Researcher: The target is a carboxymuconolactone decarboxylase-like domain-containing protein from Bacteria.
Target sequence: MQPGAPAGDTPPPQPPWLSVIEHRDPQFADSYLAMRERILKDGAIPAKYKLLIGMVTDAIAAHPDGVRTLADNARAAGATEPEVTEAVEVGYLYGGTAALVMGANAFGG
Starting nanobody, with both chains numbered sequentially: QVQLQESGGGLVQAGGSLRLSCAASGNKFSLSLNGWYRQAPGKEREFVAAITDDGTTNYADSVKGRFTISRDNAKNTVYLQMNSLKPEDTAVYYCASLLTDYWGQGTQVTVSS

Structure prediction before any mutation:
């Protein structure tokens, strides 16, 4: 069954953009996922803070869905609301008001 | 292609317990950051619990003290032990491998009065 978004739906098992890339080049997609995990897992920087770094990067790049997803994943990894807030503020300092507007997506609204 | 197998859902009386399991094979499921989420009819999906690779756990306030997330690395499986269930816990429960952004298809939990 293909996941659908409307009423009664299960979520898709992975983001649609990744499914598109995987269909075109599955070996590349596998390599991407392995590298993504290697980069984001706990290491010298805990995963929660690497996820916040990603969130700020997406705010500056104007990717609002990425801001929300990465903030939520950071919370799942243990990031606190003050930590998410400060990360959004760092995004403002280096990305300006546009990055602050995008960073608001970390909070659902 | 990975088939994510969530199991353990069902109908239970208030005050009862259920244990959900989530197992998968392949490269899309990773034990580095795993979570359980739930969605009740007409509500947005909400966070329930997560476990990191060092074993640190995090819970939504609504389930703290009643639910326990755990992991069996030998079985490549993540669990959610749900105790003291309440009707408001009724939802479809989804497991997720968050660093690979991969999600299960969900298992229904229904808690009757």
């Amino acid at each position: 069954m293909q996941p659908g978004a409307p009423a009664g739906d299960t979520p898709p098992p992975q983001p649609p953009w990744l499914s598109v890339i995987e269909h075109r080049d599955p070996q590349f997609a596998d390599s991407y996922l392995a590298m993504r995990e290697r980069i984001l897992k706990d290491g010298a920087i805990p995963a929660k803070y690497k996820l916040l770094i990603g969130m700020v990067t997406d705010a500056i790049a104007a990717h609002p869905d990425g801001v929300r997803t990465l903030a939520d994943n950071a919370r799942a990894a243990g990031a606190t609301e003050p930590e998410v807030t400060e990360a959004v503020e760092v995004g403002y300092l280096y990305g300006g008001t546009a990055a602050l507007v995008m960073g608001a997506n970390a909070f659902g609204g | 292609q990975v088939q994510l197998q969530e199991s353990g859902g069902g109908l239970v009386q208030a005050g009862g317990s259920l244990r959900l399991s989530c197992a998968a094979s392949g490269n899309k499921f990773s034990l580095s950051l795993n979570g359980w989420y739930r969605q009740a009819p007409g509500k947005e999906r909400e966070f329930v619990a997560a476990i990191t690779d060092d074993g640190t756990t995090n819970y939504a306030d609504s389930v703290k003290g009643r639910f326990t997330i755990s992991r069996d690395n030998a079985k490549n499986t993540v669990y959610l032990q749900m105790n003291s269930l309440k009707p408001e816990d009724t939802a479809v429960y989804y497991c997720a491998s968050l660093l690979t952004d991969y999600w299960g298809q969900g298992t229904q939990v229904t808690v009757s009065s």

Modeller: Structures and outcomes here are all computed; nobody has made or tested any of these binders, so every effect on binding is a prediction.

Researcher: The first trial puts S30N in CDR1 together with T52N and D53Y in CDR2. Statement: these edits would impair recognition of the target. True?

Modeller: True, recognition is predicted to be impaired, so the start remains the best design so far. S30 hydrogen-bonds to the target's E37, while N30 only grazes it. N52 keeps the slight contact T52 had with D42 and A77. D53 sits near D42, a like charge; Y53 removes that clash and lies against D42. Even so, binder residues R45 and W103 lose contacts with P11 and P13. The lost contacts may outweigh the charge relief, but the three edits can't be separated.

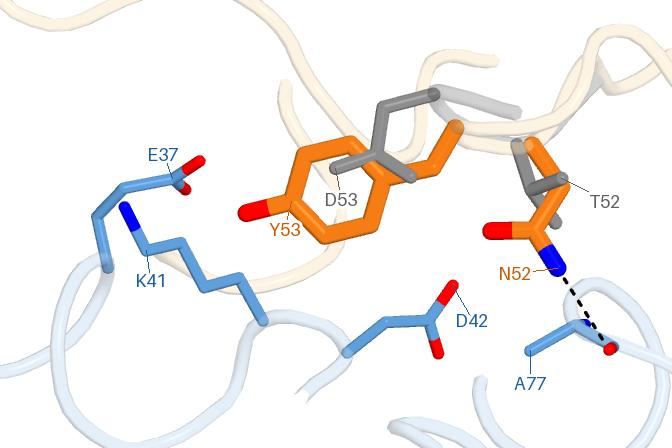
Close-up of D53Y and T52N near target residues E37, K41, D42 and A77, with the old side chain gray, the new one orange and the target blue. Dashes in these pictures mark polar contacts in a single prediction; some don't hold up in repeat predictions, and the text doesn't count them.

Researcher: Next, from the same start, N58L in CDR2 comes with L99F and T100G in CDR3. Does this set help or hurt?

Modeller: It hurts, by a large predicted margin, and is dropped. In the best design so far, N58's side chain hydrogen-bonds to the backbone of A76, L99 lies against L40, K41 and L51 while its backbone bonds to R36, and T100 makes slight contact with L33 and E37. The model finds no reliable placement for the variant, so its new contacts can't be read. One likely factor is that leucine at 58 has no polar group to replace asparagine's hydrogen bond.

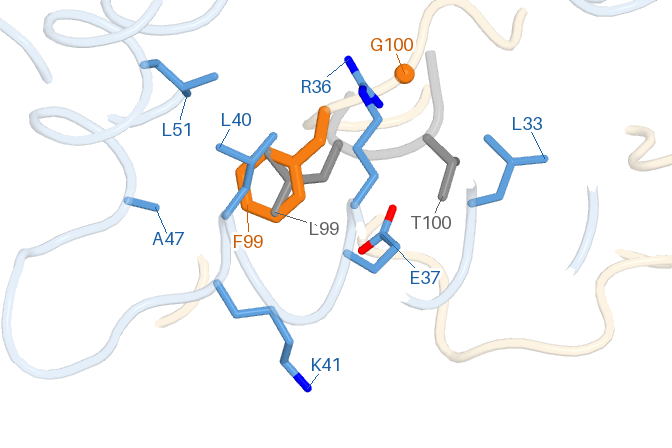
Close-up of L99F and T100G, with target residues including L33, R36, E37 and L40.

Researcher: T100I in CDR3 is tried alone. In what direction, if any, would it move binding to the target?

Modeller: Upward, according to the prediction, and T100I is carried forward. T100 has only a light touch on the target's L33 and E37; I100 rests firmly against L33. The likely reason is that a larger, nonpolar side chain suits a leucine better than threonine does. As the only edit, it can take the credit.

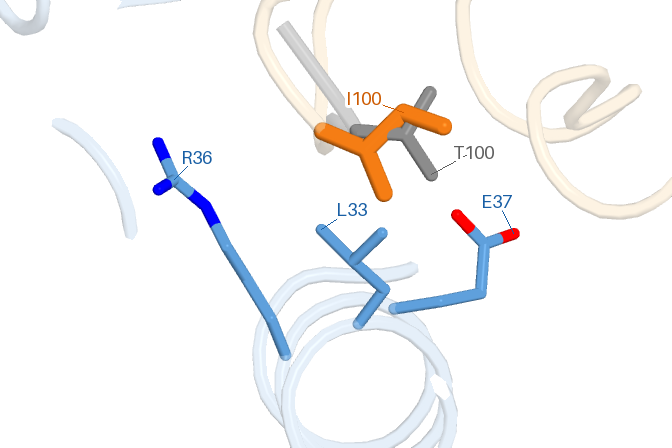
Close-up of T100I beside target residues L33, R36 and E37.

Researcher: Now L33F in CDR1, A50L and D53G in CDR2, and L99H in CDR3. Statement: these edits would impair recognition of the target. True?

Modeller: True, recognition is expected to be impaired, and badly; the best design so far stands. There, the binder's L33 covers A77, A50 covers A76, D53 faces the like charge of D42, and L99 lies against L40, K41 and L51. The variant has no trustworthy pose. Histidine is more polar than leucine, which may suit L40 and L51 poorly, but the blame can't be divided among four edits.

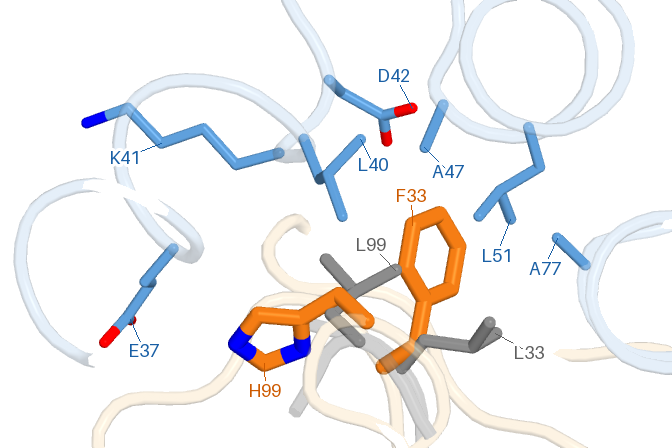
Close-up of L99H and L33F, with target residues including E37, L40, L51 and A77.

Researcher: D53S and N58T in CDR2 are joined by L99T in CDR3. Does this set help or hurt?

Modeller: It helps, the model predicts, and all three edits are carried forward. S53 hydrogen-bonds to D42, where D53 had set two negative charges near each other; losing that repulsion is a plausible reason for the gain. T58 keeps the side-chain bond to the backbone of A76 and also touches that alanine. T99 keeps its backbone bond to R36 and adds a hydrogen bond to E37, though it gives up K41 and L51. The gain belongs to the set, not to any one edit.

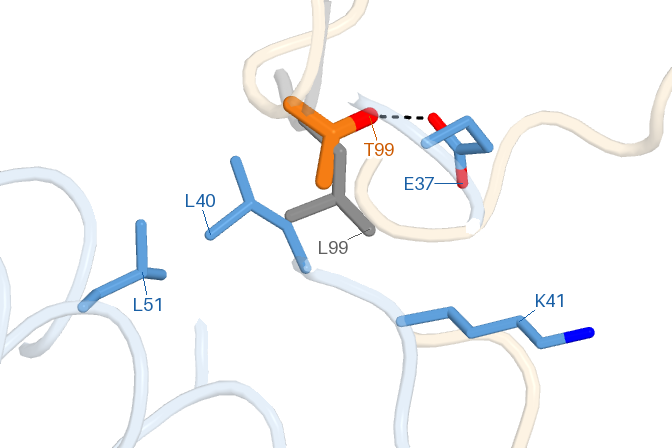
Close-up of L99T beside target residues E37, L40, K41 and L51.

Researcher: The next set is S32R in CDR1, A50W in CDR2 and T99G in CDR3. In what direction, if any, would it move binding to the target?

Modeller: Downward, and far, by prediction; the set is dropped. S32 bonds to E37 through both backbone and side chain, A50 rests on A76, and T99 bonds to E37 and touches L40. No dependable pose emerges for the variant. Glycine has no side chain with which to keep T99's bond to E37, which may contribute, but the edits came together.

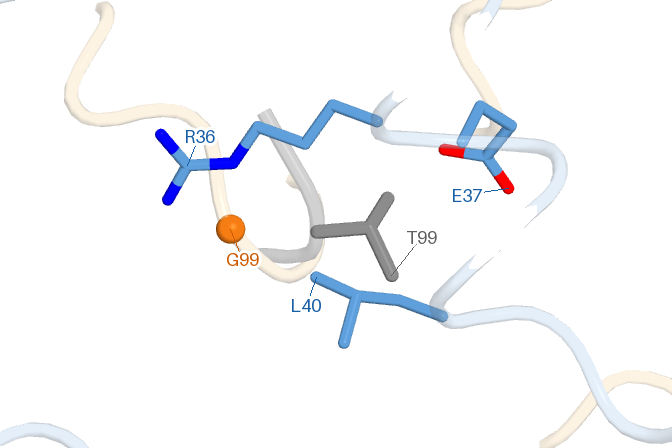
Close-up of T99G, laid onto the earlier design's pose, with target residues R36, E37 and L40.

Researcher: F29A and L31M in CDR1 are paired with Y102S in CDR3. Statement: these edits would impair recognition of the target. True?

Modeller: Not true; recognition is expected to stay steady, and the best design so far is kept. A29 loses F29's contacts with the target's L33, A34 and E37. M31 skims E37 just as L31 did. Y102 lies against Q14, L18 and L33; S102 instead hydrogen-bonds to the backbone of P13. Elsewhere, D54 gains contact with D42 and the binder's L33 reaches N73. These gains may offset the lost aromatic contacts.

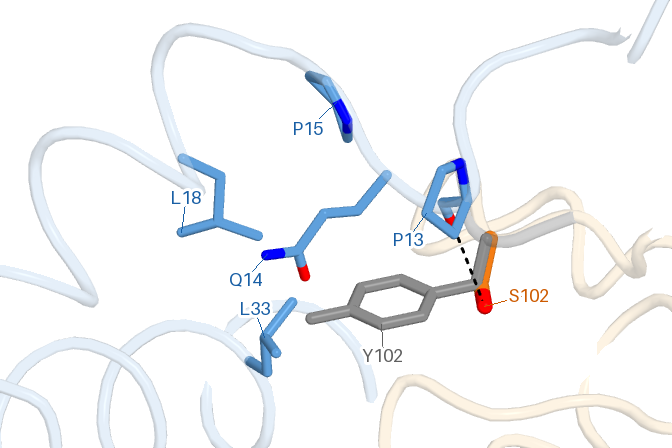
Close-up of Y102S, with target residues including P13, Q14, L18 and L33.

Researcher: A50V in CDR2 stands alone. Does it help or hurt?

Modeller: It hurts, by prediction, and A50 stays. Both side chains touch A76, so the direct contact hardly changes. Around it, T58 loses its bond to the backbone of A76, T52 loses A77, and Q1 loses E22, while L98 and Y102 gain bonds to N73 and Q14. Valine's extra bulk perhaps disturbs a close fit.

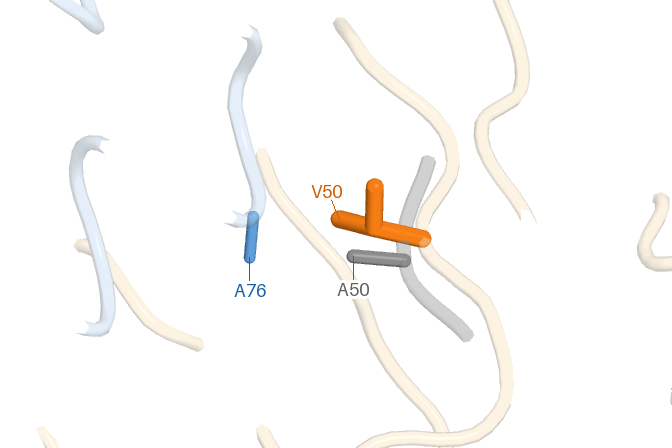
Close-up of A50V beside target residue A76.

Researcher: I100W in CDR3 is also a lone edit. In what direction, if any, would it move binding to the target?

Modeller: Downward, the prediction says, so I100 is retained. I100 touches the target's L33 and R36. W100 keeps L33, swaps R36 for E37 and even hydrogen-bonds to E37. Meanwhile F29 and T99 lose their contacts with E37, and Q1 loses its bond to E22. Tryptophan's size may displace these neighbors, at more cost than its new bond repays.

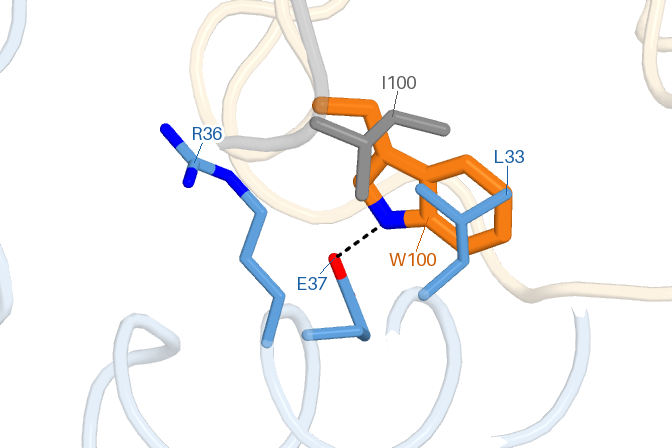
Close-up of I100W beside target residues L33, R36 and E37.

Researcher: S32A in CDR1, T58S in CDR2 and T99I in CDR3 come together. Statement: these edits would impair recognition of the target. True?

Modeller: True, recognition is predicted to be impaired, and the set is dropped. A32 still touches K41 but loses both of S32's bonds to E37. S58 keeps the bond to the backbone of A76 without threonine's added contact. I99 trades its bond to E37 for contact with R36, L40 and L51. K28 gains a salt bridge with E22, and S30 and L31 gain bonds to E37. The loss may reflect fewer polar side chains facing E37, though no single edit can be blamed.

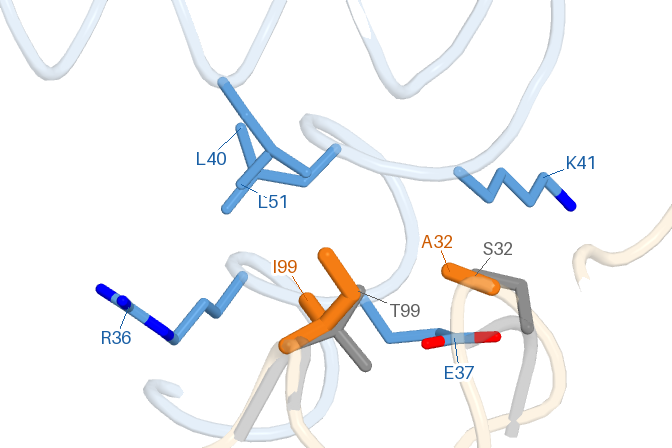
Close-up of T99I and S32A, with target residues including R36, E37, L40 and K41.

Researcher: S30Y, L31I and S32A in CDR1 are combined with D101G in CDR3. Does this set help or hurt?

Modeller: It helps, by prediction, and all four edits are carried forward. S30 only brushed E37; Y30 lies against both L33 and E37 of the target. I31 gains a backbone bond to E37 and touches K41. A32 loses serine's side-chain bond but keeps the backbone one, and reaches L40. G101 gives up most of D101's contact with P15. K28 adds a salt bridge with D30. Tyrosine's larger aromatic surface is a plausible contributor, but the credit is shared.

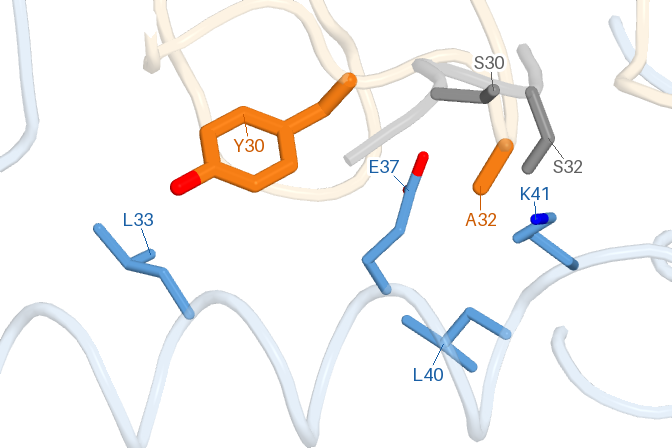
Close-up of S32A and S30Y beside target residues L33, E37, L40 and K41.

Researcher: The next set is L33I in CDR1, T52S in CDR2, and I100S with G101L in CDR3. In what direction, if any, would it move binding to the target?

Modeller: Downward by a large margin, the model predicts; none of it is kept. The binder's L33 covers N73, A76 and A77, but I33 has no steady contact. S52 loses T52's bond to D42, and S100 loses I100's hold on the target's L33. L101 gains P15, W17 and R36 as the whole pose shifts. Losing nonpolar contact at 33 and 100 may matter most, but the edits are not isolated.

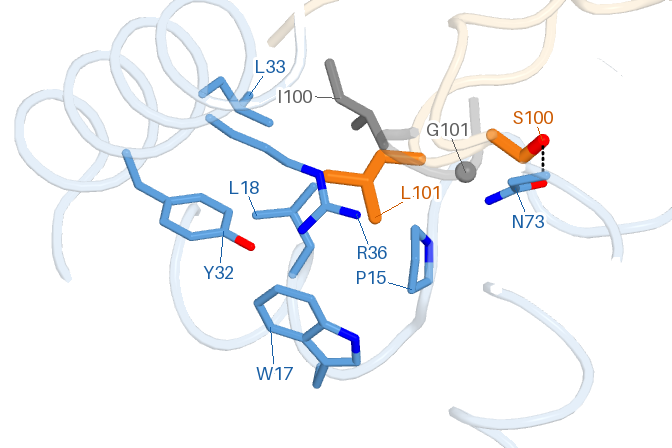
Close-up of G101L and I100S, with target residues including P15, W17, L33 and R36.

Researcher: S53D in CDR2 is a single edit. Statement: it would impair recognition of the target. True?

Modeller: True, recognition is predicted to be impaired, so S53 stays. S53 bonds to D42 through its backbone and its side chain. D53 keeps a side-chain bond to D42's backbone, but places its negative charge near D42's own. Contacts gained by I100 and Y102 don't make up for this. Charge repulsion is the likely reason, and here the edit is isolated.

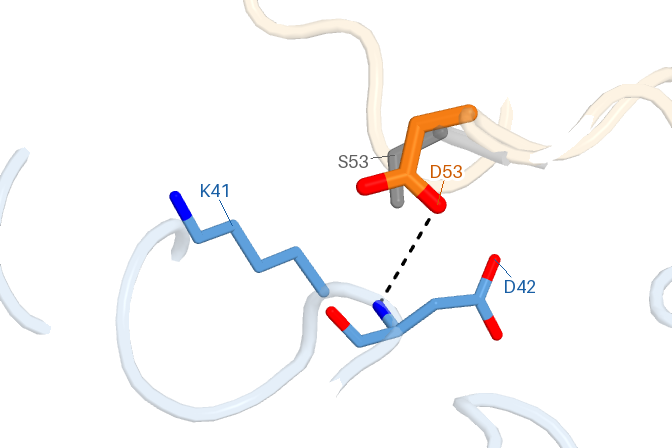
Close-up of S53D beside target residues K41 and D42.

Researcher: K28T and Y30V in CDR1 are joined by T99I and I100S in CDR3. Does this set help or hurt?

Modeller: It hurts, the prediction says, and is dropped. T28 loses K28's salt bridges with E22 and D30, as an uncharged side chain must. V30 barely meets E37 and no longer reaches the target's L33. I99 gains R36, E37 and L51, and S100 bonds to E37 and Q14 but leaves L33. The pose shifts too, so the loss can't be assigned to one edit.

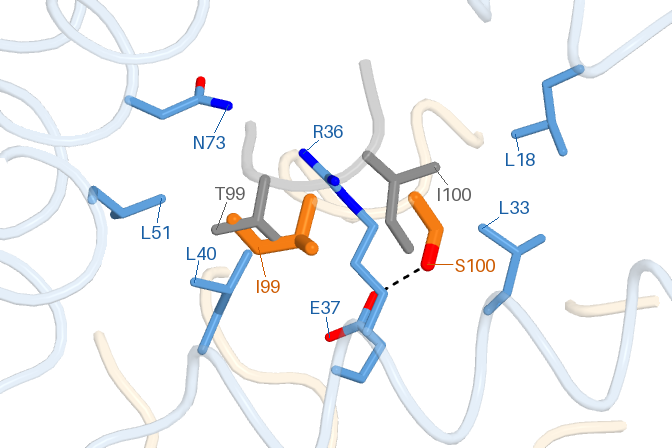
Close-up of T99I and I100S, with target residues including L33, R36, E37 and L40.

Researcher: Y30F and L33N in CDR1 come with A50V and D54S in CDR2. In what direction, if any, would this set move binding to the target?

Modeller: Downward, and far, by prediction; the best design so far is unchanged. In it, Y30 rests on L33 and E37, the binder's L33 on N73, A76 and A77, and A50 on A76, while D54's backbone bonds to D42. The variant's pose is too uncertain to read. Polar asparagine probably suits the two alanines less well than leucine, but that is only one of four changes.

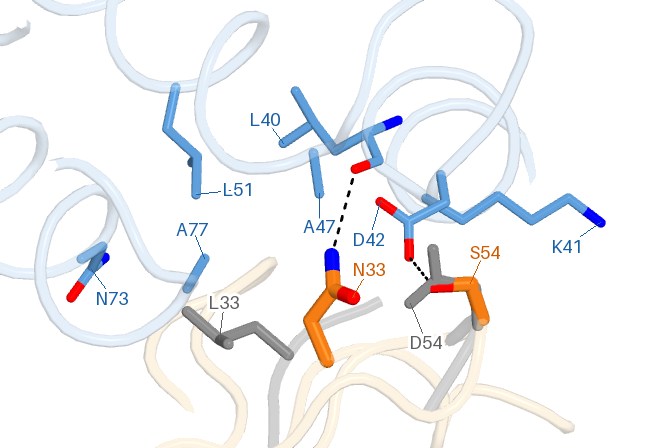
Close-up of L33N and D54S, with target residues including D42, N73 and A77.

Researcher: Y30W in CDR1 is tried with A50V and D54M in CDR2. Statement: these edits would impair recognition of the target. True?

Modeller: True, recognition is expected to be greatly impaired, and the set is dropped. W30 keeps E37 but loses the target's L33. V50 still touches A76, and M54 keeps its contacts with D42 while shedding the like charge. A32 loses L40, and the binder's L33 loses A76. These modest changes don't explain so large a drop.

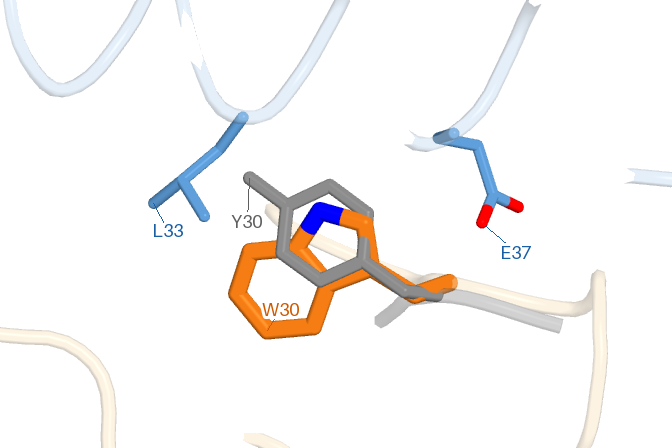
Close-up of Y30W beside target residues L33 and E37.

Researcher: Y30V in CDR1 is tried alone. Does it help or hurt?

Modeller: It hurts, by prediction, and Y30 stays. V30 has little contact with E37 and none with the target's L33. K28 loses its salt bridge with D30, I31 its backbone bond to E37, and S53 its contact with K41, while F29 and Q1 gain some contacts. Valine is probably too small to fill tyrosine's place.

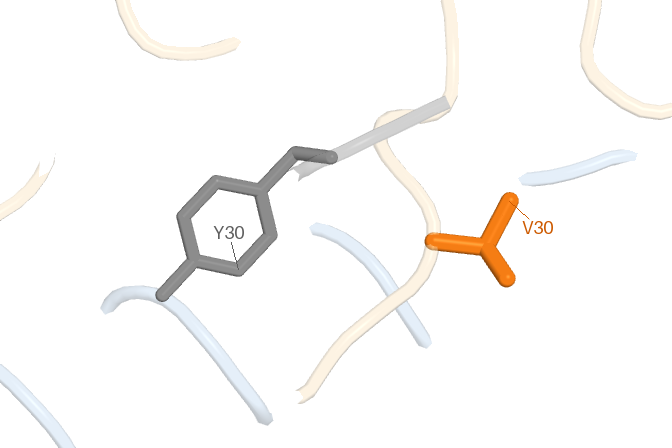
Close-up of Y30V, the old binder laid onto the new pose, with no target residue close enough to be drawn.

Researcher: Which design ends up best?

Modeller: The one carrying S30Y, L31I, S32A, D53S, N58T, L99T, T100I and D101G, which is predicted to be far better than the start.
Final sequence: QVQLQESGGGLVQAGGSLRLSCAASGNKFYIALNGWYRQAPGKEREFVAAITSDGTTTYADSVKGRFTISRDNAKNTVYLQMNSLKPEDTAVYYCASLTIGYWGQGTQVTVSS

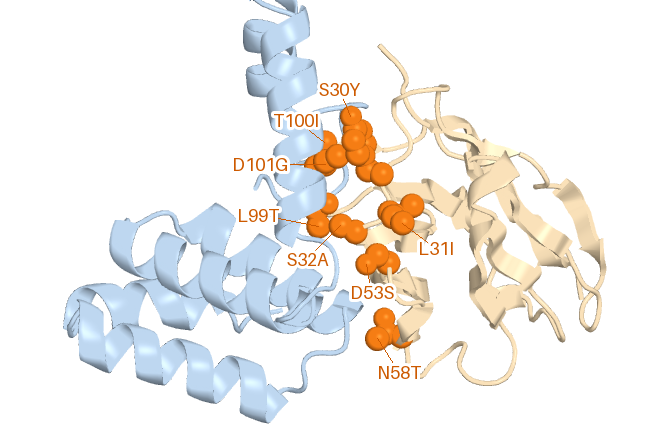
The whole final complex, target pale blue and binder pale orange, with side chains that differ from the start as orange spheres.

Researcher: So what does this target want from a binder?

Modeller: The predictions favor a mostly nonpolar center with polar contacts around it. The clearest lessons come from single edits. Position 100 wants a mid-sized nonpolar side chain against the target's L33: isoleucine beats threonine and tryptophan. Position 30 wants tyrosine over valine, against L33 and E37. Position 53 wants serine, not aspartate, beside D42. Position 50 wants alanine, since even valine costs binding at A76.

Other lessons are less certain because edits came together. Leucine at 33 covers N73, A76 and A77, and every set replacing it fares far worse. Threonine at 58 and 99 arrives in an improving set, and sets that change either one later do worse. K28 looks useful opposite the acidic E22 and D30. Position 32 stays open: alanine appears in both a losing and a winning set.

What to avoid is negative charge at 53, added bulk at 50, and a side chain at 100 that is either very large or small and polar.